# Editing a minibinder against a Phenylobacterium NTF2 family protein

The surface covered by this binder, on a nuclear transport factor 2 (NTF2) family protein from Phenylobacterium, combined loops rich in leucine, valine and proline with a short stretch of strand and a charged helix. Arginines lay among these nonpolar patches.

Target sequence: MSRAEIVRAYLKAIEDRGDSLGCFAEDAVQEEFPNALVPTGARRTLADLREAAERGQGVLRSETYEVINLLESGNVVAAEVLWRGVLAVPLRSLQPGDAMKARFAVFFEFEGDKIRRQRNYDCFEPF

Starting minibinder, 94 residues: MPDLKALKKEAKKALKEAKKALKETGGDDPELEAIVAAFKVIIKVLEEEDTDTGSESKRQSAKVLIFFALDGISGNNSILKSEKFKKFKKVFNS

Here is the predicted structure of the unmutated complex.
Amino acid sequence: MSRAEIVRAYLKAIEDRGDSLGCFAEDAVQEEFPNALVPTGARRTLADLREAAERGQGVLRSETYEVINLLESGNVVAAEVLWRGVLAVPLRSLQPGDAMKARFAVFFEFEGDKIRRQRNYDCFEPF
Amino acid sequence: MPDLKALKKEAKKALKEAKKALKETGGDDPELEAIVAAFKVIIKVLEEEDTDTGSESKRQSAKVLIFFALDGISGNNSILKSEKFKKFKKVFNS
């Protein structure tokens, strides 16, 4: 698979609630920069990602990642994504069944065929 | 019963402990800086979402926002294993 195909499969695995973490290197780091949902940002190891996935169950009924741009240069893939998450719980002005919406820019740095670093720039619509 | 008032009380104690620990390092510890920032966010959420016992909807909303603030900090710093942080986590998970 190309690195671009690996990124598309990663996003699809999240949507499908499948194994989305198998594409990460064991020493991978994900950075999420400050945004409306995570005001301080976050820095997550692979162990942190596994833990967060377990703790976050039940927040969303479903989510979609619509890739509108995908660029590959060397060991870097950049994706522009329209994200939609249907809430299972209330969140501020949103009720269960309402969708959170965001535009994401995501940079994936590869080591071989594994994601070694991921950087997320998440632009949420107001909620 | 554990409510948002109890959680705010414990969050303030945890914030004080994190600030003290950060000061003891000379203010040069990125993990402690992140922990301090996260607890400031948590307290702000608790002040904004429900200053009273509030509706169950507001309680659920606050817990989700706090969950994301906690997700943003590392589990490796020894202060996160302290009695004050353990008590905060126990109240949060109750």
């Amino acid at each position: 698979m190309s690195r671009a195909e690996i990124v598309r499969a990663y996003l699809k695995a999240i949507e499908d609630r499948g194994d989305s973490l198998g594409c990460f290197a064991e020493d991978a780091v994900q950075e999420e920069f400050p945004n409306a949902l995570v005001p301080t940002g976050a820095r997550r190891t692979l162990a942190d990602l596994r833990e967060a996935a377990e703790r976050g169950q039940g927040v969303l009924r479903s989510e979609t990642y619509e890739v509108i741009n995908l660029l590959e240069s060397g060991n870097v893939v950049a994706a522009e994504v329209l994200w939609r998450g249907v809430l299972a719980v209330p969140l501020r002005s949103l009720q269960p069944g309402d969708a959170m919406k965001a535009r994401f820019a995501v940079f994936f740095e590869f080591e071989g065929d594994k994601i070694r670093r991921q950087r997320n720039y998440d632009c949420f619509e107001p909620f | 019963m554990p409510d948002l008032k109890a959680l705010k009380k414990e969050a303030k104690k945890a914030l004080k402990e994190a600030k003290k620990a950060l000061k003891e390092t000379g203010g040069d510890d990125p993990e402690l800086e992140a922990i301090v920032a996260a607890f400031k966010v948590i307290i702000k959420v608790l002040e904004e979402e429900d200053t009273d016992t509030g509706s169950e909807s507001k309680r659920q909303s606050a817990k989700v926002l706090i969950f994301f603030a906690l997700d943003g900090i590392s589990g490796n710093n020894s202060i996160l294993k302290s009695e004050k942080f353990k008590k905060f986590k126990k109240v949060f998970n109750s």

Every structure and effect on binding described here was computed rather than measured.

The binder's third helix supplied most of the starting interface. Its S57, Q60, S61, V64 and L65 lay along the target's P90–R92 loop. Further along, F67 rested on target R55 and G56, F68 covered target L37 and V38, and D71 formed salt bridges with target R44 and R55. Outside that helix, binder V41 touched target P39, while binder E48 and E49 paired with target R92.

## Step 1: N76D

Here is what N76D did to this binder: it left predicted affinity about the same. Neither asparagine nor aspartate at this loop position kept contact with the target, so the new charge had no evident partner. The starting design was kept.

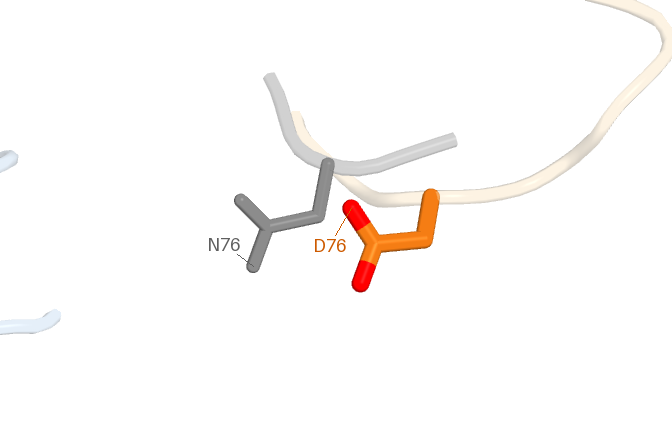
N76D, with no target residue near enough to draw; close-ups show old side chains in gray, new ones in orange and target residues in blue. These views use one predicted model apiece and draw its polar contacts as dashes; the text goes by what most predictions agree on, which may be fewer bonds.

## Step 2: F68V

The predicted affinity conferred by F68V roughly equalled that of the best design so far. Valine still reached target L37 and V38, while binder A37 gained contact with target T40, and binder V64 with target V59. These additions may have offset the missing ring. The edit was not kept.

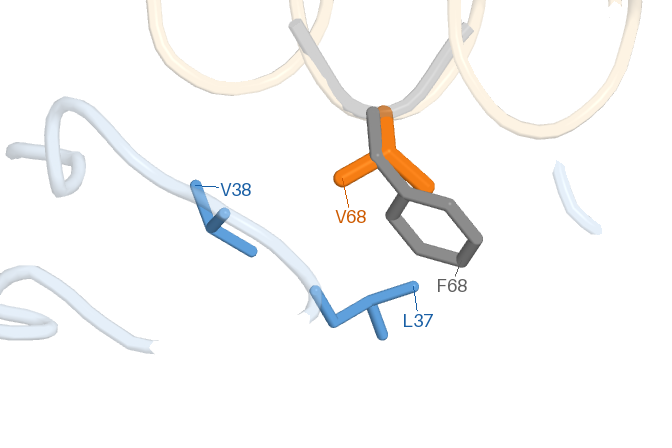
F68V beside target L37 and V38.

## Step 3: S57W

S57W, in the binder's third helix, greatly weakened predicted binding. Serine had rested against target P90, but the tryptophan variant could not be placed reliably on the target. Its large ring system may have been too bulky beside this loop, and the edit was dropped.

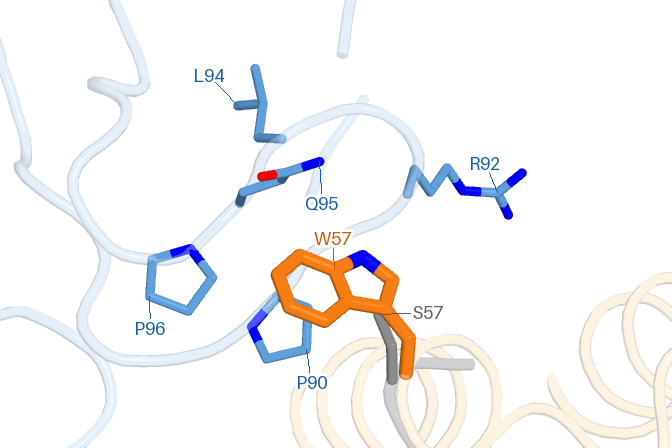
S57W with target P90, R92, L94, Q95 and P96.

## Step 4: E49F/Q60Y/S61Q

E49F/Q60Y/S61Q was predicted to be highly detrimental relative to the best design so far. Binder E49 had paired with target R92, Q60 had touched P90, and S61 had lain against L91 while hydrogen bonding to the R92 backbone. No dependable binding arrangement remained. Lost charge or added bulk could have been responsible, and the set was discarded.

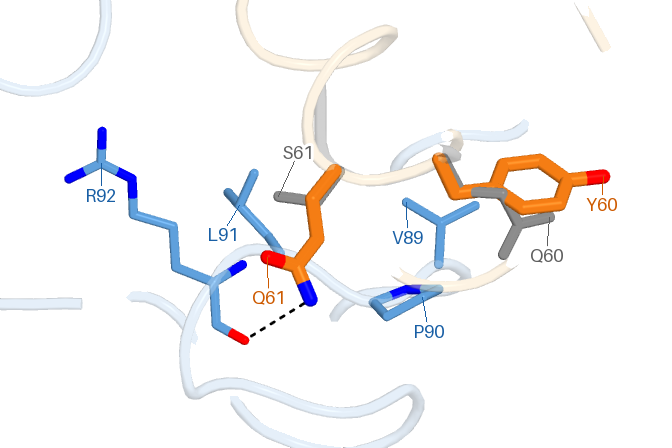
S61Q and Q60Y with target V89, P90, L91 and R92.

## Step 5: S61Y/D71E/G72V

For the S61Y/D71E/G72V variant, the prediction was much poorer binding. All three side chains grew: at 61 against target L91 and R92, at 71 against R44 and R55, and at 72, which had only grazed G41 and A42. Crowding was plausible, but the complex was too uncertain to assign blame. None was retained.

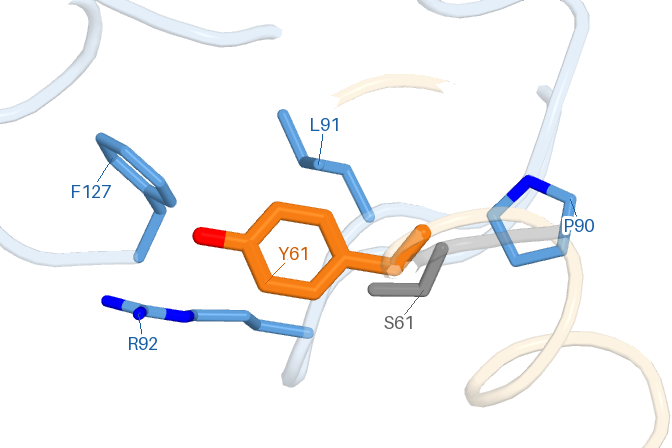
S61Y, overlaid on the earlier design's pose, with target P90, L91, R92 and F127.

## Step 6: S57T

Binding was examined for S57T, and the computed result was near parity with the best design so far. Threonine touched target P90 as serine had. An extra methyl group apparently fitted without adding anything useful, so serine stayed.

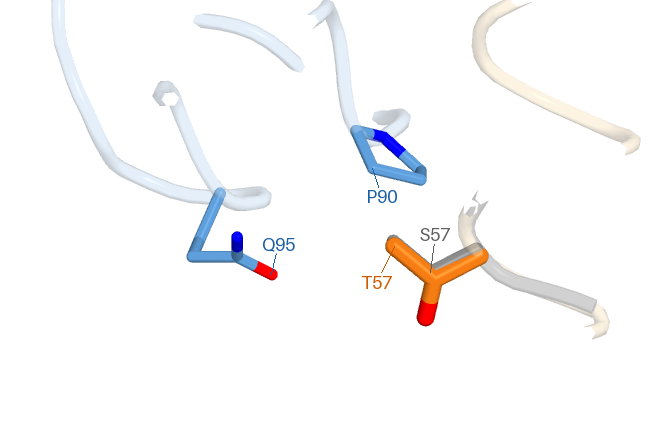
S57T beside target P90 and Q95.

## Step 7: A37K/I43V/K81D

Here is what A37K/I43V/K81D did: it kept predicted affinity essentially level. In the binder's second helix, K37 leaned on target T40, which alanine had only brushed. Binder positions 43 and 81 had no lasting target contact before or after. The fuller contact brought no evident benefit, and the edits were set aside.

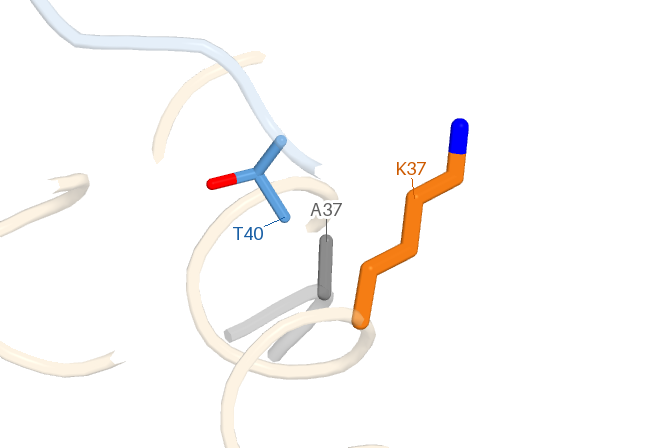
A37K beside target T40.

## Step 8: A38L/E49S/L65V

The modelled affinity of A38L/E49S/L65V trailed far behind the best design so far. The edits enlarged a residue that skimmed target T40, removed a charge paired with R92, and shortened the leucine covering L91 and R92. With no reliable complex to inspect, a weaker hold on that loop was only one possibility. The variant was dropped.

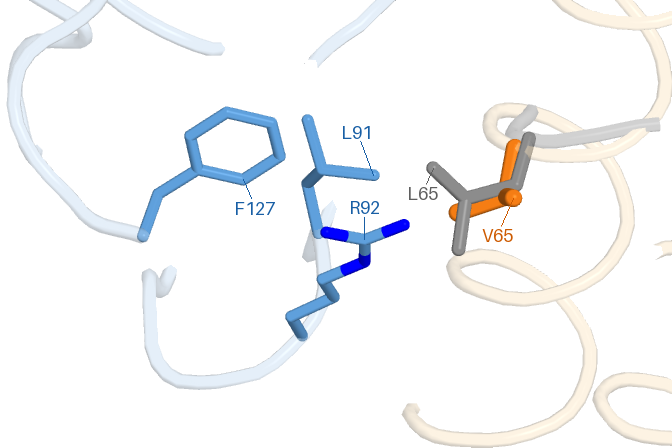
L65V with target L91, R92 and F127.

## Step 9: V41A/L65K/F68Y

V41A/L65K/F68Y, spanning the second and third helices, sharply weakened predicted binding. The original residues had made nonpolar contacts with target P39, L91 and L37, respectively, and the variant's placement was unresolved. A lysine near target L91 and positively charged R92 was a plausible liability, though it was not tested alone. These edits were rejected.

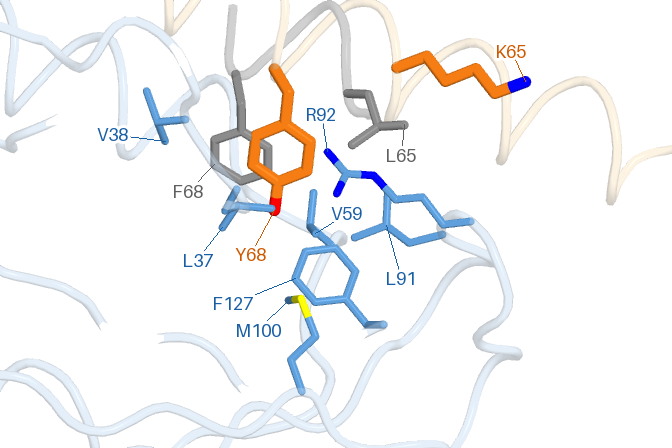
F68Y and L65K with target residues including L37, V38, L91 and R92.

## Step 10: L65M/F68N/D71E

L65M/F68N/D71E was expected to be strongly detrimental to binding. It altered the residue on target L91 and R92, put a polar amide where phenylalanine had covered L37 and V38, and lengthened the acid paired with R44 and R55. Burying an unpaired amide is generally costly, but no trustworthy structure emerged to check that explanation. The starting design remained the best so far.

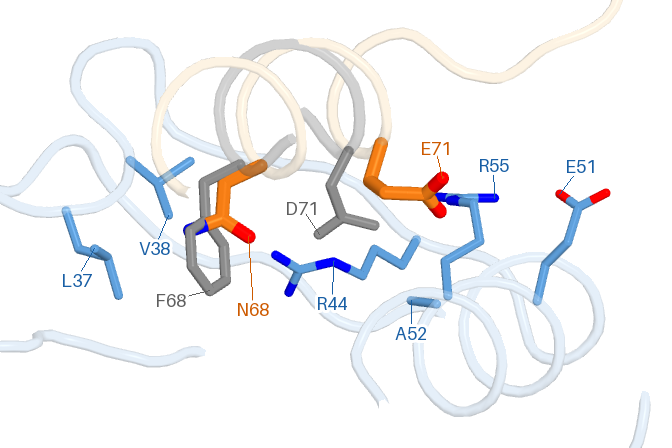
D71E and F68N, overlaid on the earlier design's pose, with target residues including L37, V38, R44 and R55.

## Step 11: E49K/V64L/F67L

The verdict on E49K/V64L/F67L was much worse predicted binding. Binder K49 lost the salt bridge to target R92 and found no replacement. L64 reached target V59 as well as L91, while L67 kept R55 but lost G56. The charge reversal may have outweighed the added packing, although either leucine could also have fitted poorly. The set was not kept.

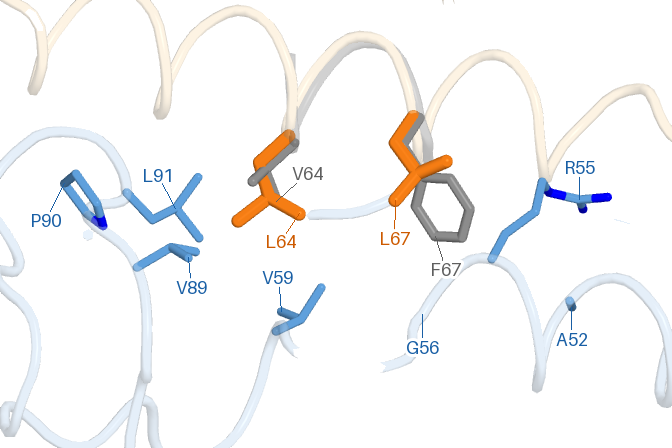
V64L and F67L with target residues including R55, G56, V59 and L91.

## Step 12: E48Q/E49L/D71W

When E48Q/E49L/D71W was examined, the result was a large predicted loss in binding. It removed the acids paired with target R92, R44 and R55, and no convincing complex formed. Leaving those arginines without countercharges could have explained this, as could tryptophan's bulk. The acids stayed.

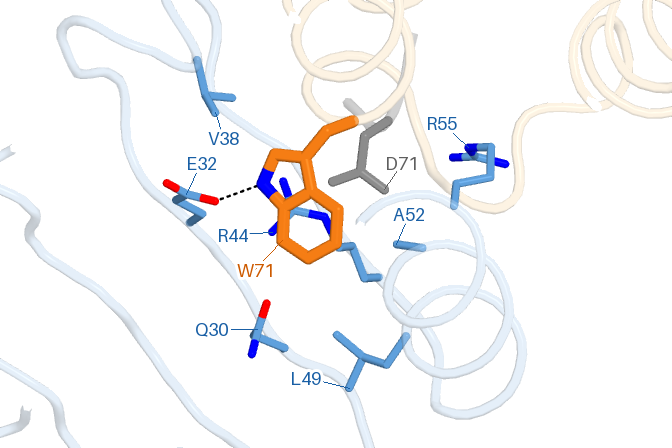
D71W with target residues including V38, R44, A52 and R55.

## Step 13: A38Q/S57Y/V64L

Here is what A38Q/S57Y/V64L did: it lowered predicted affinity greatly. Yet binder Q38 gained hydrogen bonds to target T40 and the G41 backbone, Y57 kept P90 and bonded to the L94 backbone, and L64 added V59 to its L91 contact. The contacts did not explain the loss, a reminder that a busier interface need not be a better one. The variant was discarded.

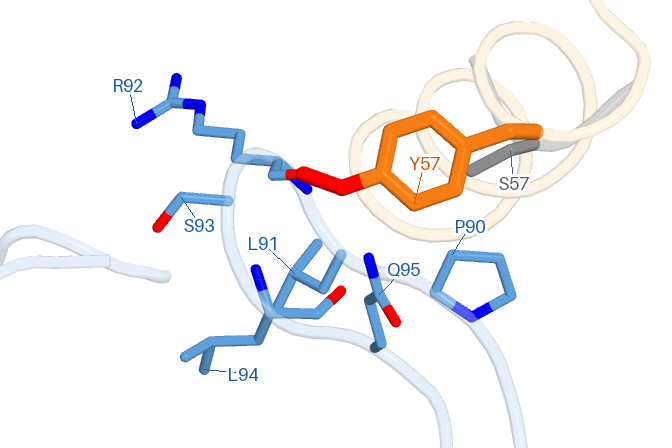
S57Y beside target residues P90 through Q95.

## Step 14: S57L/S61W/L65S

The affinity predicted for S57L/S61W/L65S fell far short of the best design so far. All three positions had faced the target's P90–R92 loop, and their new contacts could not be established. Enlarging the serines while shrinking the leucine probably spoiled the match in shape. None was carried forward.

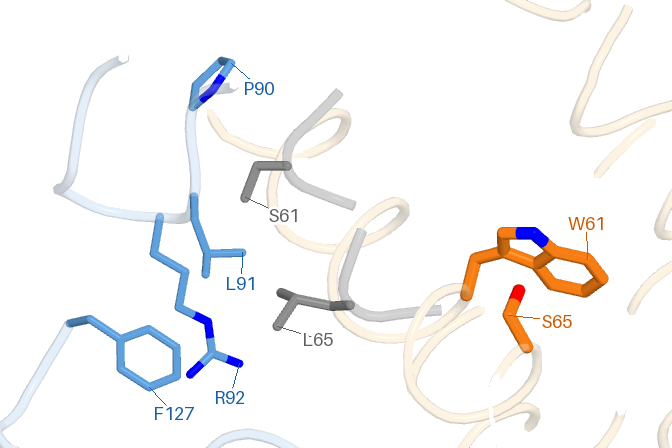
S61W and L65S, overlaid on the earlier design's pose, with target P90, L91, R92 and F127.

## Step 15: L65S

L65S, now on its own, severely weakened predicted binding. Leucine had lain against target L91 and R92, whereas the serine variant had no well-defined position on the target. A small polar group probably could not replace that hydrophobic cover. This edit alone sufficed for a large loss, although that did not clear its companions in step 14. Leucine stayed.

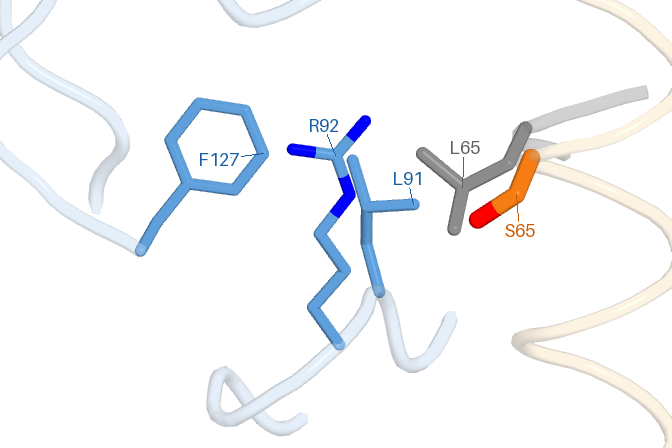
L65S with target L91, R92 and F127.

## Step 16: F67I

F67I was predicted to be beneficial relative to the best design so far. Isoleucine kept contact with target R55 and gave up G56. Elsewhere, binder A37, V64 and L70 gained packing against target T40, V59 and R55, respectively, while D71 lost its salt bridge to R44. The smaller, branched side chain may have let the helix settle into a closer fit. F67I was carried forward.

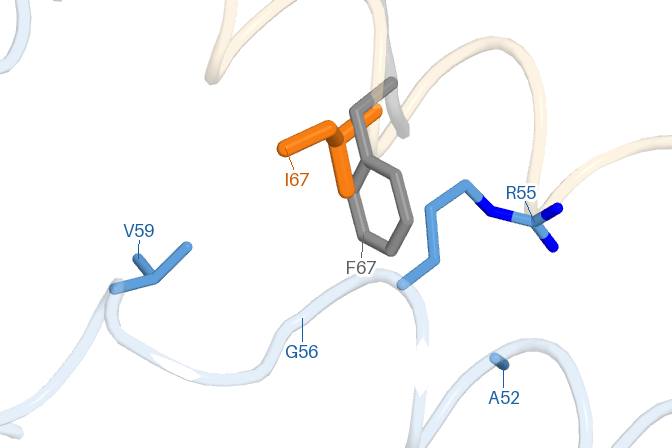
F67I with target A52, R55, G56 and V59.

## Step 17: V64T/G72T/G75S

For V64T/G72T/G75S, added on top of F67I, the prediction was better binding. Binder T64 retained target V59 and L91 and added V89. T72 rested on target A42, which glycine had scarcely reached. In the following loop, S75 preserved a backbone hydrogen bond to target D48, bonded to it through the side chain as well, and touched E51. Binder V41 lost contact with target P39.

Small hydroxyl-bearing residues seemingly filled gaps without crowding, though no single edit could be credited. All three joined the best design so far.

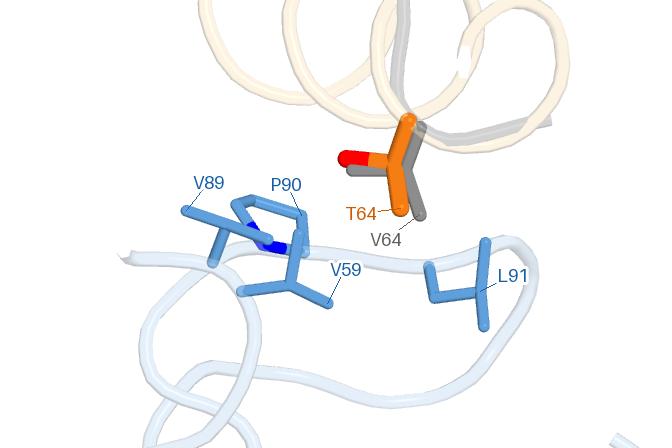
V64T with target V59, V89, P90 and L91.

## Step 18: V41L/L70I/D71L

Binding was examined for V41L/L70I/D71L, and the computed result was a loss against the best design so far. Binder L41 gained packing on target P39 and T40, and position 70 traded packing on R55 for a backbone hydrogen bond. L71 kept the backbone bond to R44 and touched A52 and R55, but could not form aspartate's salt bridge with R55.

Binder S74 gained a hydrogen bond to target D48 as S75 lost its backbone bond there, while T64 and I67 lost target V59 and R55, respectively. The missing charge and looser helix packing may both have mattered. The edits were dropped.

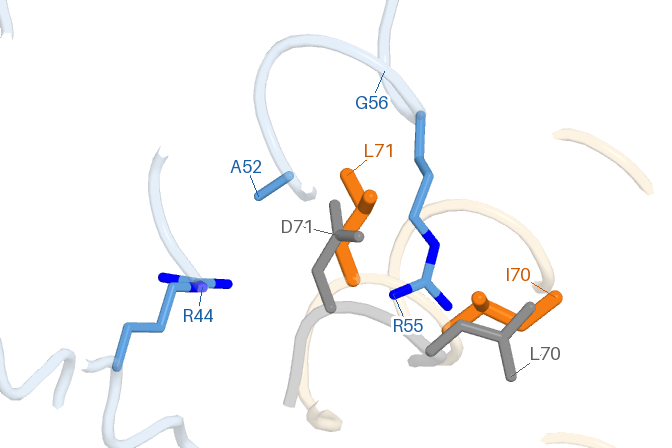
D71L and L70I with target R44, A52, R55 and G56.

## Step 19: F68L

Here is what F68L did: it lowered predicted affinity. Leucine still touched target L37, and binder D71 gained packing on target R55, but binder T64 lost V89. Since valine had been tolerated here in the starting design, size alone was an unlikely explanation. Side-chain shape or the altered neighbours may have made the difference. Phenylalanine stayed.

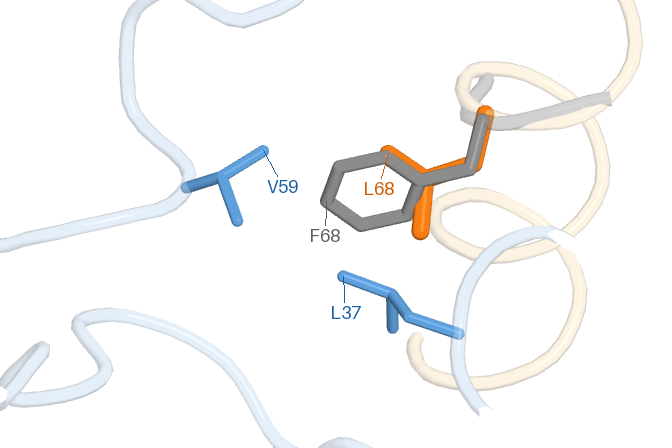
F68L beside target L37 and V59.

## The final design

The best design overall came from step 17 and carried V64T/F67I/G72T/G75S. It was predicted to bind far better than the start, with a confidently modelled interface.

Final sequence: MPDLKALKKEAKKALKEAKKALKETGGDDPELEAIVAAFKVIIKVLEEEDTDTGSESKRQSAKTLIIFALDTISSNNSILKSEKFKKFKKVFNS

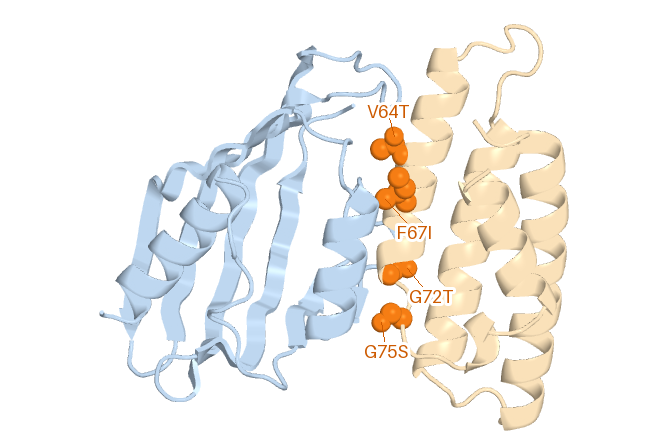
The final complex, with the target in pale blue, the binder in pale orange and side chains that differ from the start as orange spheres.

## What this target wants from a binder

The predictions favored an interface carried by the binder's third helix and the loop after it. Along the target's P90–R92 loop, they favored serine or threonine at binder position 57 and hydrophobic leucine at 65. Binder Q60 and S61 also stayed, with S61 bonding to the target backbone, although their replacements were tried only alongside other edits.

Further along, isoleucine was preferred to phenylalanine at binder position 67, against target R55. Phenylalanine at 68 suited target L37 better than leucine did, while valine was neutral in the starting design. Binder D71 supplied a countercharge for target R55, and every combination replacing it fared worse, though its salt bridge to R44 appeared dispensable. The compact binder residues T64, T72 and S75 were favored as a group, reaching target V89, A42 and D48.

The clearest things to avoid, according to the predictions, were tryptophan at 57 and serine at 65. Combined edits also cautioned against bulk at 61, polar side chains at 68 and removing the acids near target R92. Added contacts alone did not ensure better predicted binding, and the gains came from modest changes in shape and hydrogen bonding along the existing interface.